Mutations in a nanobody directed at a MarR family regulator

The target was a MarR family winged helix-turn-helix transcriptional regulator from Kiloniella.

Target sequence: MPLNPTDVTSCTCAGLRKATRLISQNYDATLKPSGLKATQYTLLATVHKTGALPMKQLASVLGMDRTTLTRNLKPVIHKGFIQNETDTDQRIRLVRITKEGTRALHEATPLWQVAQNRAIEVLGQKNWNSLMLVIDKISSEEE

Starting nanobody, numbered sequentially along the chain: QVQLQESGGGLVQPGGSLRLSCAASGTLRRLKLAGWYRQAPGKERELVASITSRGVTHYAESVEGRFTISRDNVKNTLYLQMNSLKPEDTAMYYCRDDLTDSWGQGTQVTVSS

The predicted pose of the binder on its target:
Amino acid sequence: MPLNPTDVTSCTCAGLRKATRLISQNYDATLKPSGLKATQYTLLATVHKTGALPMKQLASVLGMDRTTLTRNLKPVIHKGFIQNETDTDQRIRLVRITKEGTRALHEATPLWQVAQNRAIEVLGQKNWNSLMLVIDKISSEEE
Amino acid sequence: QVQLQESGGGLVQPGGSLRLSCAASGTLRRLKLAGWYRQAPGKERELVASITSRGVTHYAESVEGRFTISRDNVKNTLYLQMNSLKPEDTAMYYCRDDLTDSWGQGTQVTVSS
């Protein structure tokens, strides 16, 4: 049977990319007074919560490949919010948040909370809960 | 509220083995990053091993090759297999993850002849 063009509009990949784009635009707009993009806020918040991590583990936690993580780290390292440390005895680079990064994260958090509350309000609490479980499943999928 | 319960500690002779378990309850969310930490008397708590939800591990140099961290995403349970135990591994062992904001009571591991 020939493919129906409307089958493409139900594409999981395309739908997730569109939703990510639209949500990111809203978070970035709300975060603008902080000087952080949503991805930068998430990066700081993640490292703040986990403590210092090897690059490979941080990439895994964020769902990024190494190249993408390196690119995302550059602006926040330049701003002095994140530092890479190499432990010569460990042969591993550790990514850690700085004191300046922690301050920037805390100053941005009220703005992030506004964006978060708006997103939950738009989706509704039940749908948001279901979305988080779906994201967890995707994030844990092997291969 | 997410709760973590450590178990599996005990007294063991040098060269012996123990398997620690950490069960998470109070959530359906899956752990993104989980780890085992230890604290010997008079010392600061230190990371022993960590693992991401996709299985990427990291080990402290002092335990690499002897300890293996693993997880069961269905049970939301974290494990630490400890082989070739040494007296310097004696400590209180704690688990921690990205869903909790406090330390539990831990499980004692004592390695002595």
């Amino acid at each position: 049977m020939p493919l129906n063009p409307t089958d493409v509009t139900s594409c999981t990949c395309a739908g997730l990319r569109k939703a990510t784009r639209l949500i990111s635009q809203n978070y970035d707009a709300t975060l603008k007074p902080s000087g952080l993009k949503a991805t930068q806020y998430t990066l700081l918040a993640t490292v703040h919560k986990t403590g210092a991590l090897p690059m490979k583990q941080l990439a895994s936690v964020l769902g990024m490949d190494r190249t993408t993580l390196t690119r995302n780290l550059k602006p926040v390292i330049h701003k002095g919010f994140i530092q890479n440390e190499t432990d010569t005895d460990q042969r591993i680079r550790l990514v850690r948040i700085t004191k300046e990064g922690t301050r920037a994260l805390h100053e941005a958090t009220p703005l992030w909370q506004v964006a978060q509350n708006r997103a939950i309000e738009v989706l509704g609490q039940k749908n948001w809960n279901s979305l988080m479980l779906v994201i967890d499943k995707i994030s844990s999928e092997e291969e | 509220q997410v709760q973590l319960q450590e178990s599996g500690g005990g007294l063991v002779q040098p060269g012996g083995s123990l398997r620690l378990s950490c069960a998470a309850s109070g959530t359906l969310r899956r752990l993104k990053l989980a780890g085992w930490y230890r604290q010997a008397p008079g010392k600061e708590r230190e990371l022993v091993a960590s693992i991401t939800s996709r299985g990427v591990t990291h080990y402290a140099e002092s335990v690499e090759g002897r300890f293996t961290i693993s997880r069961d995403n269905v049970k939301n349970t974290l494990y630490l297999q400890m082989n070739s135990l040494k007296p310097e591994d004696t400590a209180m062992y704690y688990c921690r993850d990205d869903l909790t904001d406090s330390w539990g009571q831990g499980t004692q591991v004592t390695v002595s002849s």

All structures and effects on binding described here were computed, and none was measured.

The first candidate, T52->S + T57->L, altered the binder's CDR2. T52 lay against the target's Q57, S60 and V61 and hydrogen-bonded to S60, whereas T57 only grazed Q57. The variant's affinity was estimated to be far lower than that of the starting design, which remained the incumbent. No reliable binding mode emerged. Serine keeps threonine's hydroxyl but lacks its methyl group, so lost packing may have contributed, although the two mutations could not be separated.

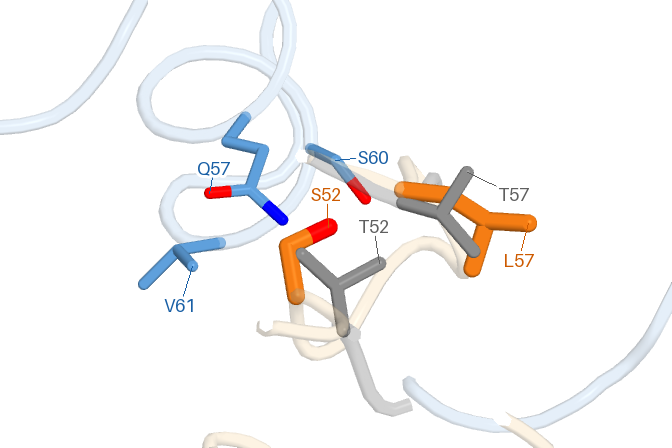
T52->S + T57->L overlaid on the earlier pose near target Q57, S60 and V61, with old side chains gray, new ones orange and target residues blue. Each close-up shows one of several predicted models, with close polar atoms joined by dashes; the text follows the consensus of the predictions, so the two can differ.

The second candidate was H58->Y + D98->E. The binder's H58, in CDR2, rested on target P54 and Q57, and D98, in CDR3, brushed target K49. The predicted strength of binding shrank sharply. The nanobody could not be placed with confidence, leaving it unclear which of the larger side chains was responsible.

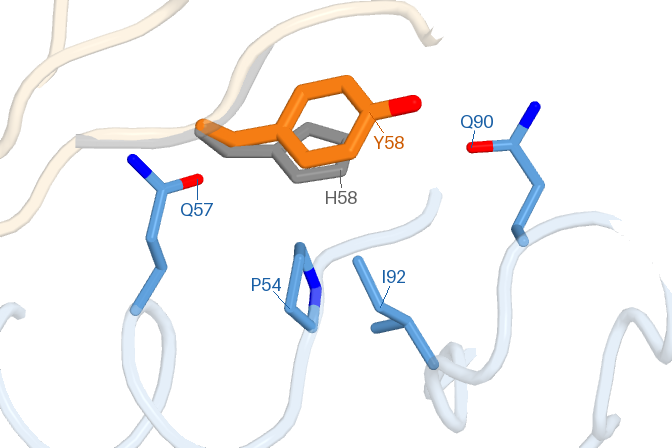
H58->Y overlaid on the earlier pose, with target P54, Q57, Q90 and I92.

Next came R54->S in CDR2, where the arginine touched target S139 and hydrogen-bonded to the backbone of I138, S139 and E141. The modelled complex bound more tightly than the incumbent's, and the mutation was carried forward. The serine hydrogen-bonded to target S60 and lay against E143. In CDR1, the binder's R30 gained salt bridges to target D136 and E143 and contact with S140, while R29 and K32 lost their salt bridges to D136 and L33 left target L53. Removing the long arginine may have let the target's acidic C-terminal end settle against R30.

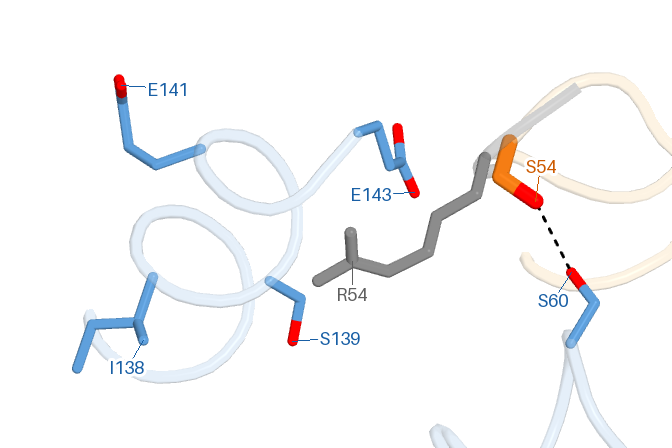
R54->S with target S60, I138, S139, E141 and E143.

S50->P replaced a CDR2 serine that was hydrogen-bonded to target Q57, through its backbone as well as its side chain. Predicted binding dropped steeply, and no dependable pose was found. Proline has neither a hydroxyl nor a backbone NH, and it constrains the chain, so it probably could not sustain this pairing.

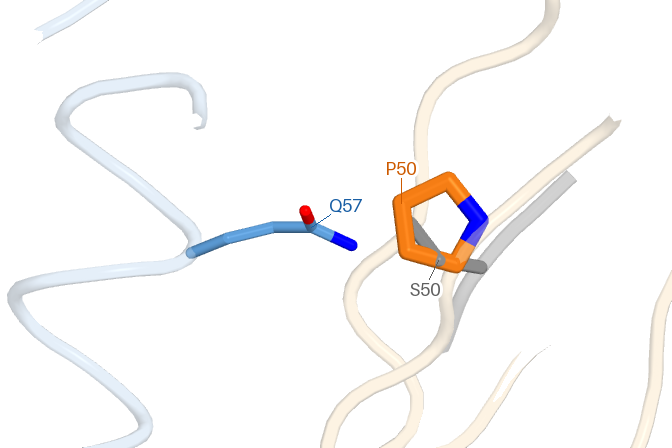
S50->P overlaid on the earlier pose beside target Q57.

In L28->Q + D98->T, the CDR1 leucine had been in contact with target L133, and the CDR3 aspartate had only skirted target K49 and T50. The pair was a predicted winner for binding and became the incumbent. Q28 made only glancing contact with target L133 and D136, but T98 settled against target T50. Threonine's methyl group may suit that helix surface better than a carboxylate does, though neither mutation was tested alone.

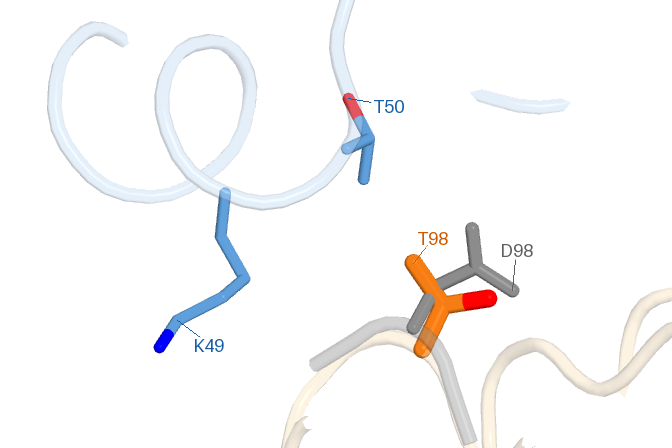
D98->T with target K49 and T50.

The sixth candidate combined Q28->L + K32->L + H58->Y. Besides the marginal Q28, it replaced K32, at the fringe of target V61, and H58, which by then rested only on target P54. Computed binding was enhanced, and all three mutations were retained. L28 recovered its contact with target L133, L32 stayed peripheral, and Y58 reached across target P54, I92 and L94. A larger aromatic ring plausibly suited this nonpolar patch, but the gain belonged to the set. The earlier result with H58->Y may therefore have reflected its partner, D98->E, or the different background.

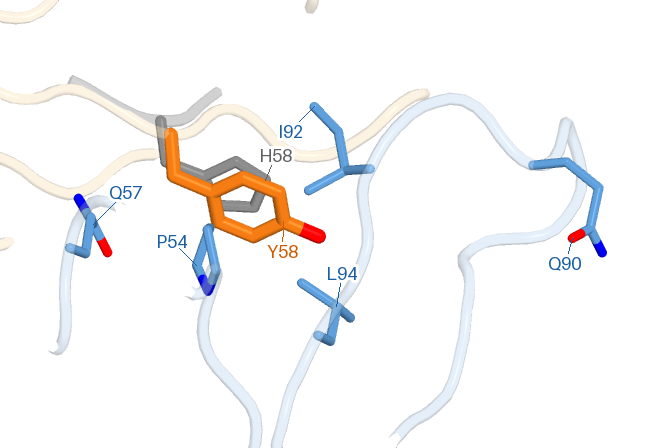
H58->Y with target P54, Q57, Q90, I92 and L94.

L33->M changed a CDR1 leucine that sat against target T50. The variant's affinity was estimated to be far below the incumbent's. Methionine kept that contact and extended to target L53 and V61, while the binder's L99 lost contact with target K49. The wider reach did not explain the decline; possibly the longer, more flexible side chain disturbed the fit nearby.

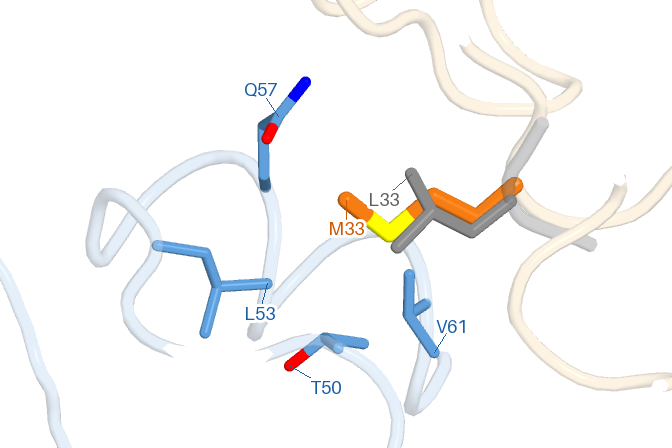
L33->M with target T50, L53, Q57 and V61.

S50->E returned to the binder serine hydrogen-bonded to target Q57. The expected strength of binding fell greatly, with no credible complex to inspect. Glutamate can accept hydrogen bonds, but it is longer and charged. Together with the proline result, this suggested a site suited to a small, neutral hydroxyl side chain.

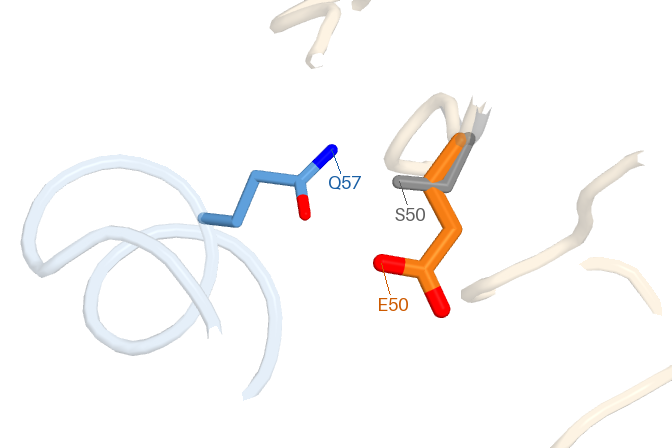
S50->E overlaid on the earlier pose beside target Q57.

V56->G removed a CDR2 side chain that leaned on target K56 and Q57, at a position whose backbone also hydrogen-bonded to Q57. The complex was predicted to bind much less tightly than the incumbent's. The backbone bond survived, but the packing disappeared, as did the bond from binder T52 to target S60 and the contact of binder L99 with target K49. Valine probably both covered the target helix and steadied CDR2, which flexible glycine could not do.

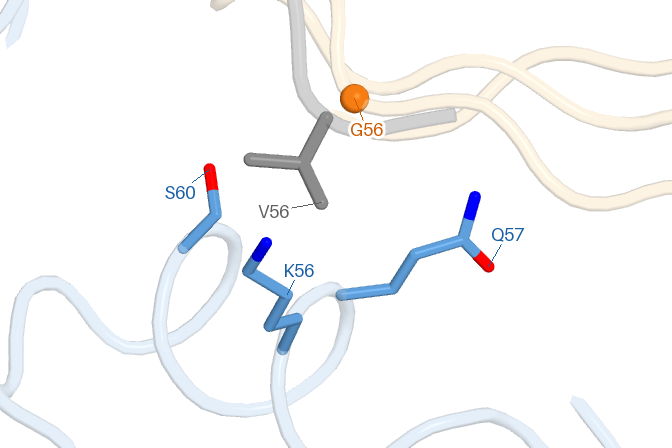
V56->G with target K56, Q57 and S60.

The tenth candidate, L33->T + I51->H, replaced the leucine adjoining target T50 and a CDR2 isoleucine that scarcely met target Q57. Modelled binding dropped heavily, and the pose became uncertain. Threonine may have been too short and polar for position 33. Alternatively, since the residue at 51 usually points into a nanobody's core, histidine may have disturbed the support for CDR2.

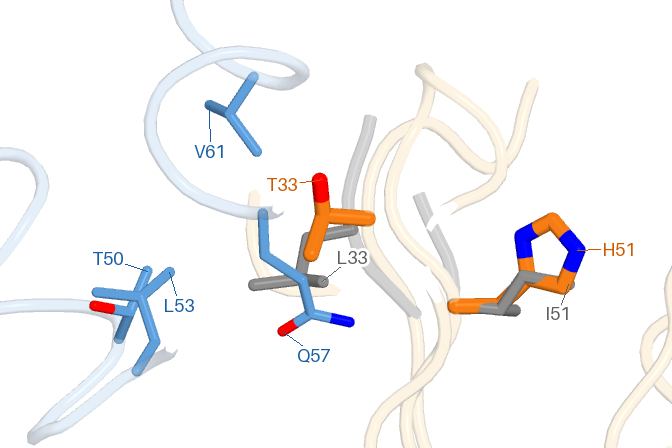
L33->T + I51->H overlaid on the earlier pose, with target T50, L53, Q57 and V61.

T57->N concerned the CDR2 threonine that only grazed target Q57. The mutation was predicted to be neutral for binding, and the incumbent was kept. Asparagine made similarly faint contact, suggesting that this position could accommodate another small polar residue.

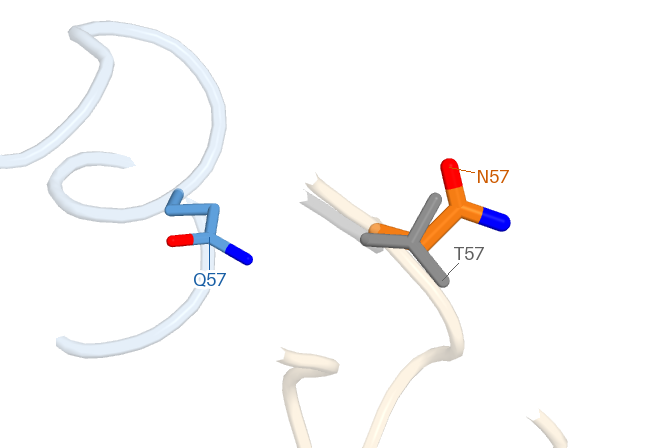
T57->N beside target Q57.

R29->L + Y58->S + L99->R involved every CDR. The binder's R29 lay along target M132, L133 and D136, Y58 covered target P54, I92 and L94, and L99 touched target K49. Predicted binding was greatly diminished, and no trustworthy arrangement was obtained. Each mutation offered a possible cause: leucine removed a positive charge near D136, serine was too small to cover the nonpolar patch, and arginine brought a like charge toward K49.

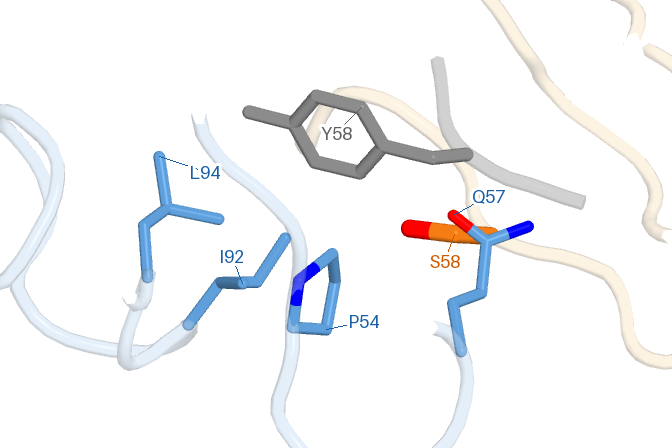
Y58->S overlaid on the earlier pose, with target P54, Q57, I92 and L94.

V56->I added a carbon to the binder valine that met target K56 and Q57. The variant's affinity was estimated to be close to that of the incumbent, which stayed in place. Isoleucine preserved both the packing and the backbone hydrogen bond, consistent with a preference for a branched nonpolar side chain. The contact between binder L99 and target K49 was lost again, so that loss alone was unlikely to explain the results with L33->M and V56->G.

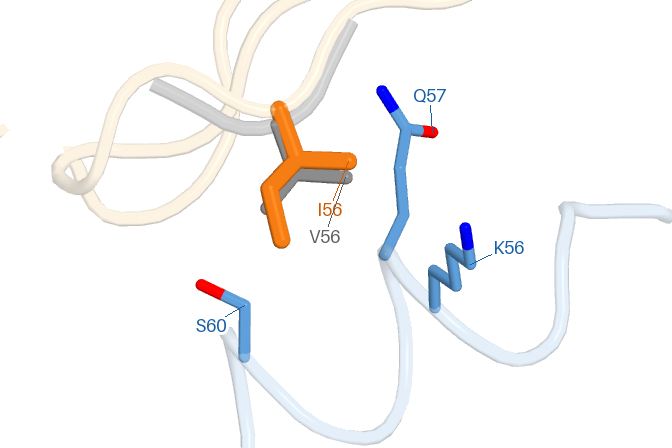
V56->I with target K56, Q57 and S60.

Another candidate was L28->I + S54->N + R96->L. The binder's L28 touched target L133, S54 bonded to target S60 and lay against E143, and R96, in CDR3, was only fleetingly near target K49. The computed strength of binding shrank. Neither I28 nor L96 held a stable contact, and N54 kept the bond to S60 but left E143. The binder's R30 and S53 also lost their salt bridge and hydrogen bond, respectively, to E143, and R29 parted from target L133. A looser hold on the target's C-terminal region was the likely cause, though it could not be assigned to one mutation.

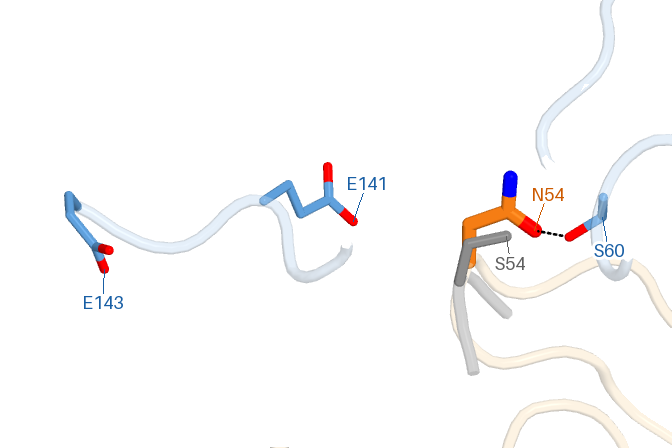
S54->N with target S60, E141 and E143.

S50->A + I51->L + L99->W replaced the serine bonded to target Q57, the isoleucine at the margin of that same residue and the leucine touching target K49. The complex was predicted to bind far less tightly than the incumbent's, and its geometry could not be established. Loss of the hydroxyl at 50 fitted the earlier results there, but a reshaped side chain at 51 or a bulky tryptophan at 99 could also have contributed.

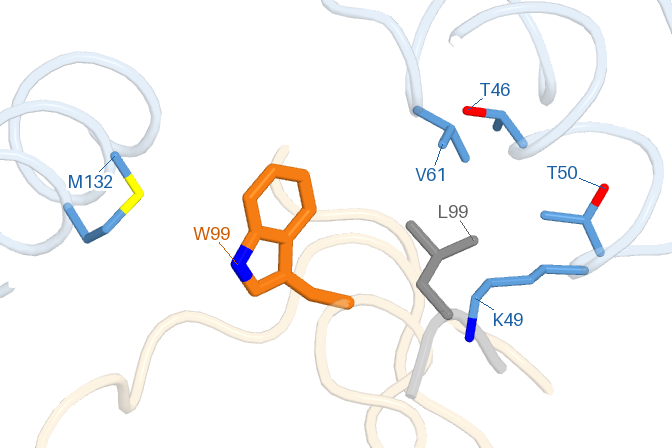
L99->W overlaid on the earlier pose, with target T46, K49, T50, V61 and M132.

The best design was thus the sixth candidate, which differed from the start by K32->L + R54->S + H58->Y + D98->T. It had a confidently modelled interface and was predicted to bind far better than the starting nanobody.

Final sequence: QVQLQESGGGLVQPGGSLRLSCAASGTLRRLLLAGWYRQAPGKERELVASITSSGVTYYAESVEGRFTISRDNVKNTLYLQMNSLKPEDTAMYYCRDTLTDSWGQGTQVTVSS

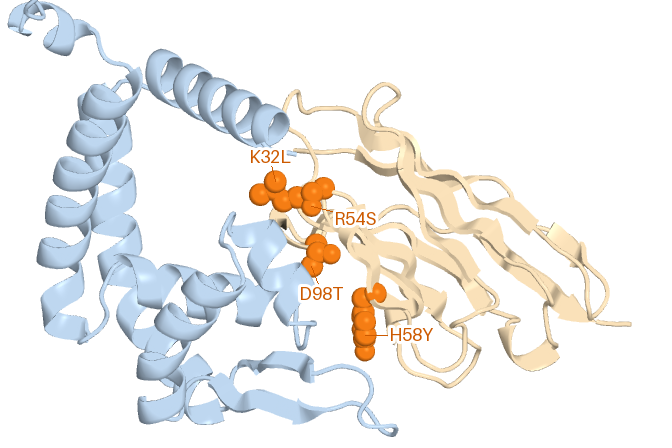
The final complex, with the target pale blue, the binder pale orange and side chains that differ from the start as orange spheres.

The predictions favored a binder whose CDR2 gripped the target helix bearing K56, Q57 and S60, with serine at 50, threonine at 52, a small serine at 54 and valine or isoleucine at 56. Tyrosine at binder position 58 covered target P54, I92 and L94. In CDR1, leucine at 28 and arginines at 29 and 30 matched the nonpolar and acidic surface running from target M132 to E143. The binder's L33 and T98 met target T50, and L99 lay more loosely against K49, while position 57 tolerated asparagine. The predictions argued against proline or glutamate at 50, arginine at 54, glycine at 56 and methionine at 33, and, less certainly because other mutations accompanied them, against replacing I51 or shrinking Y58.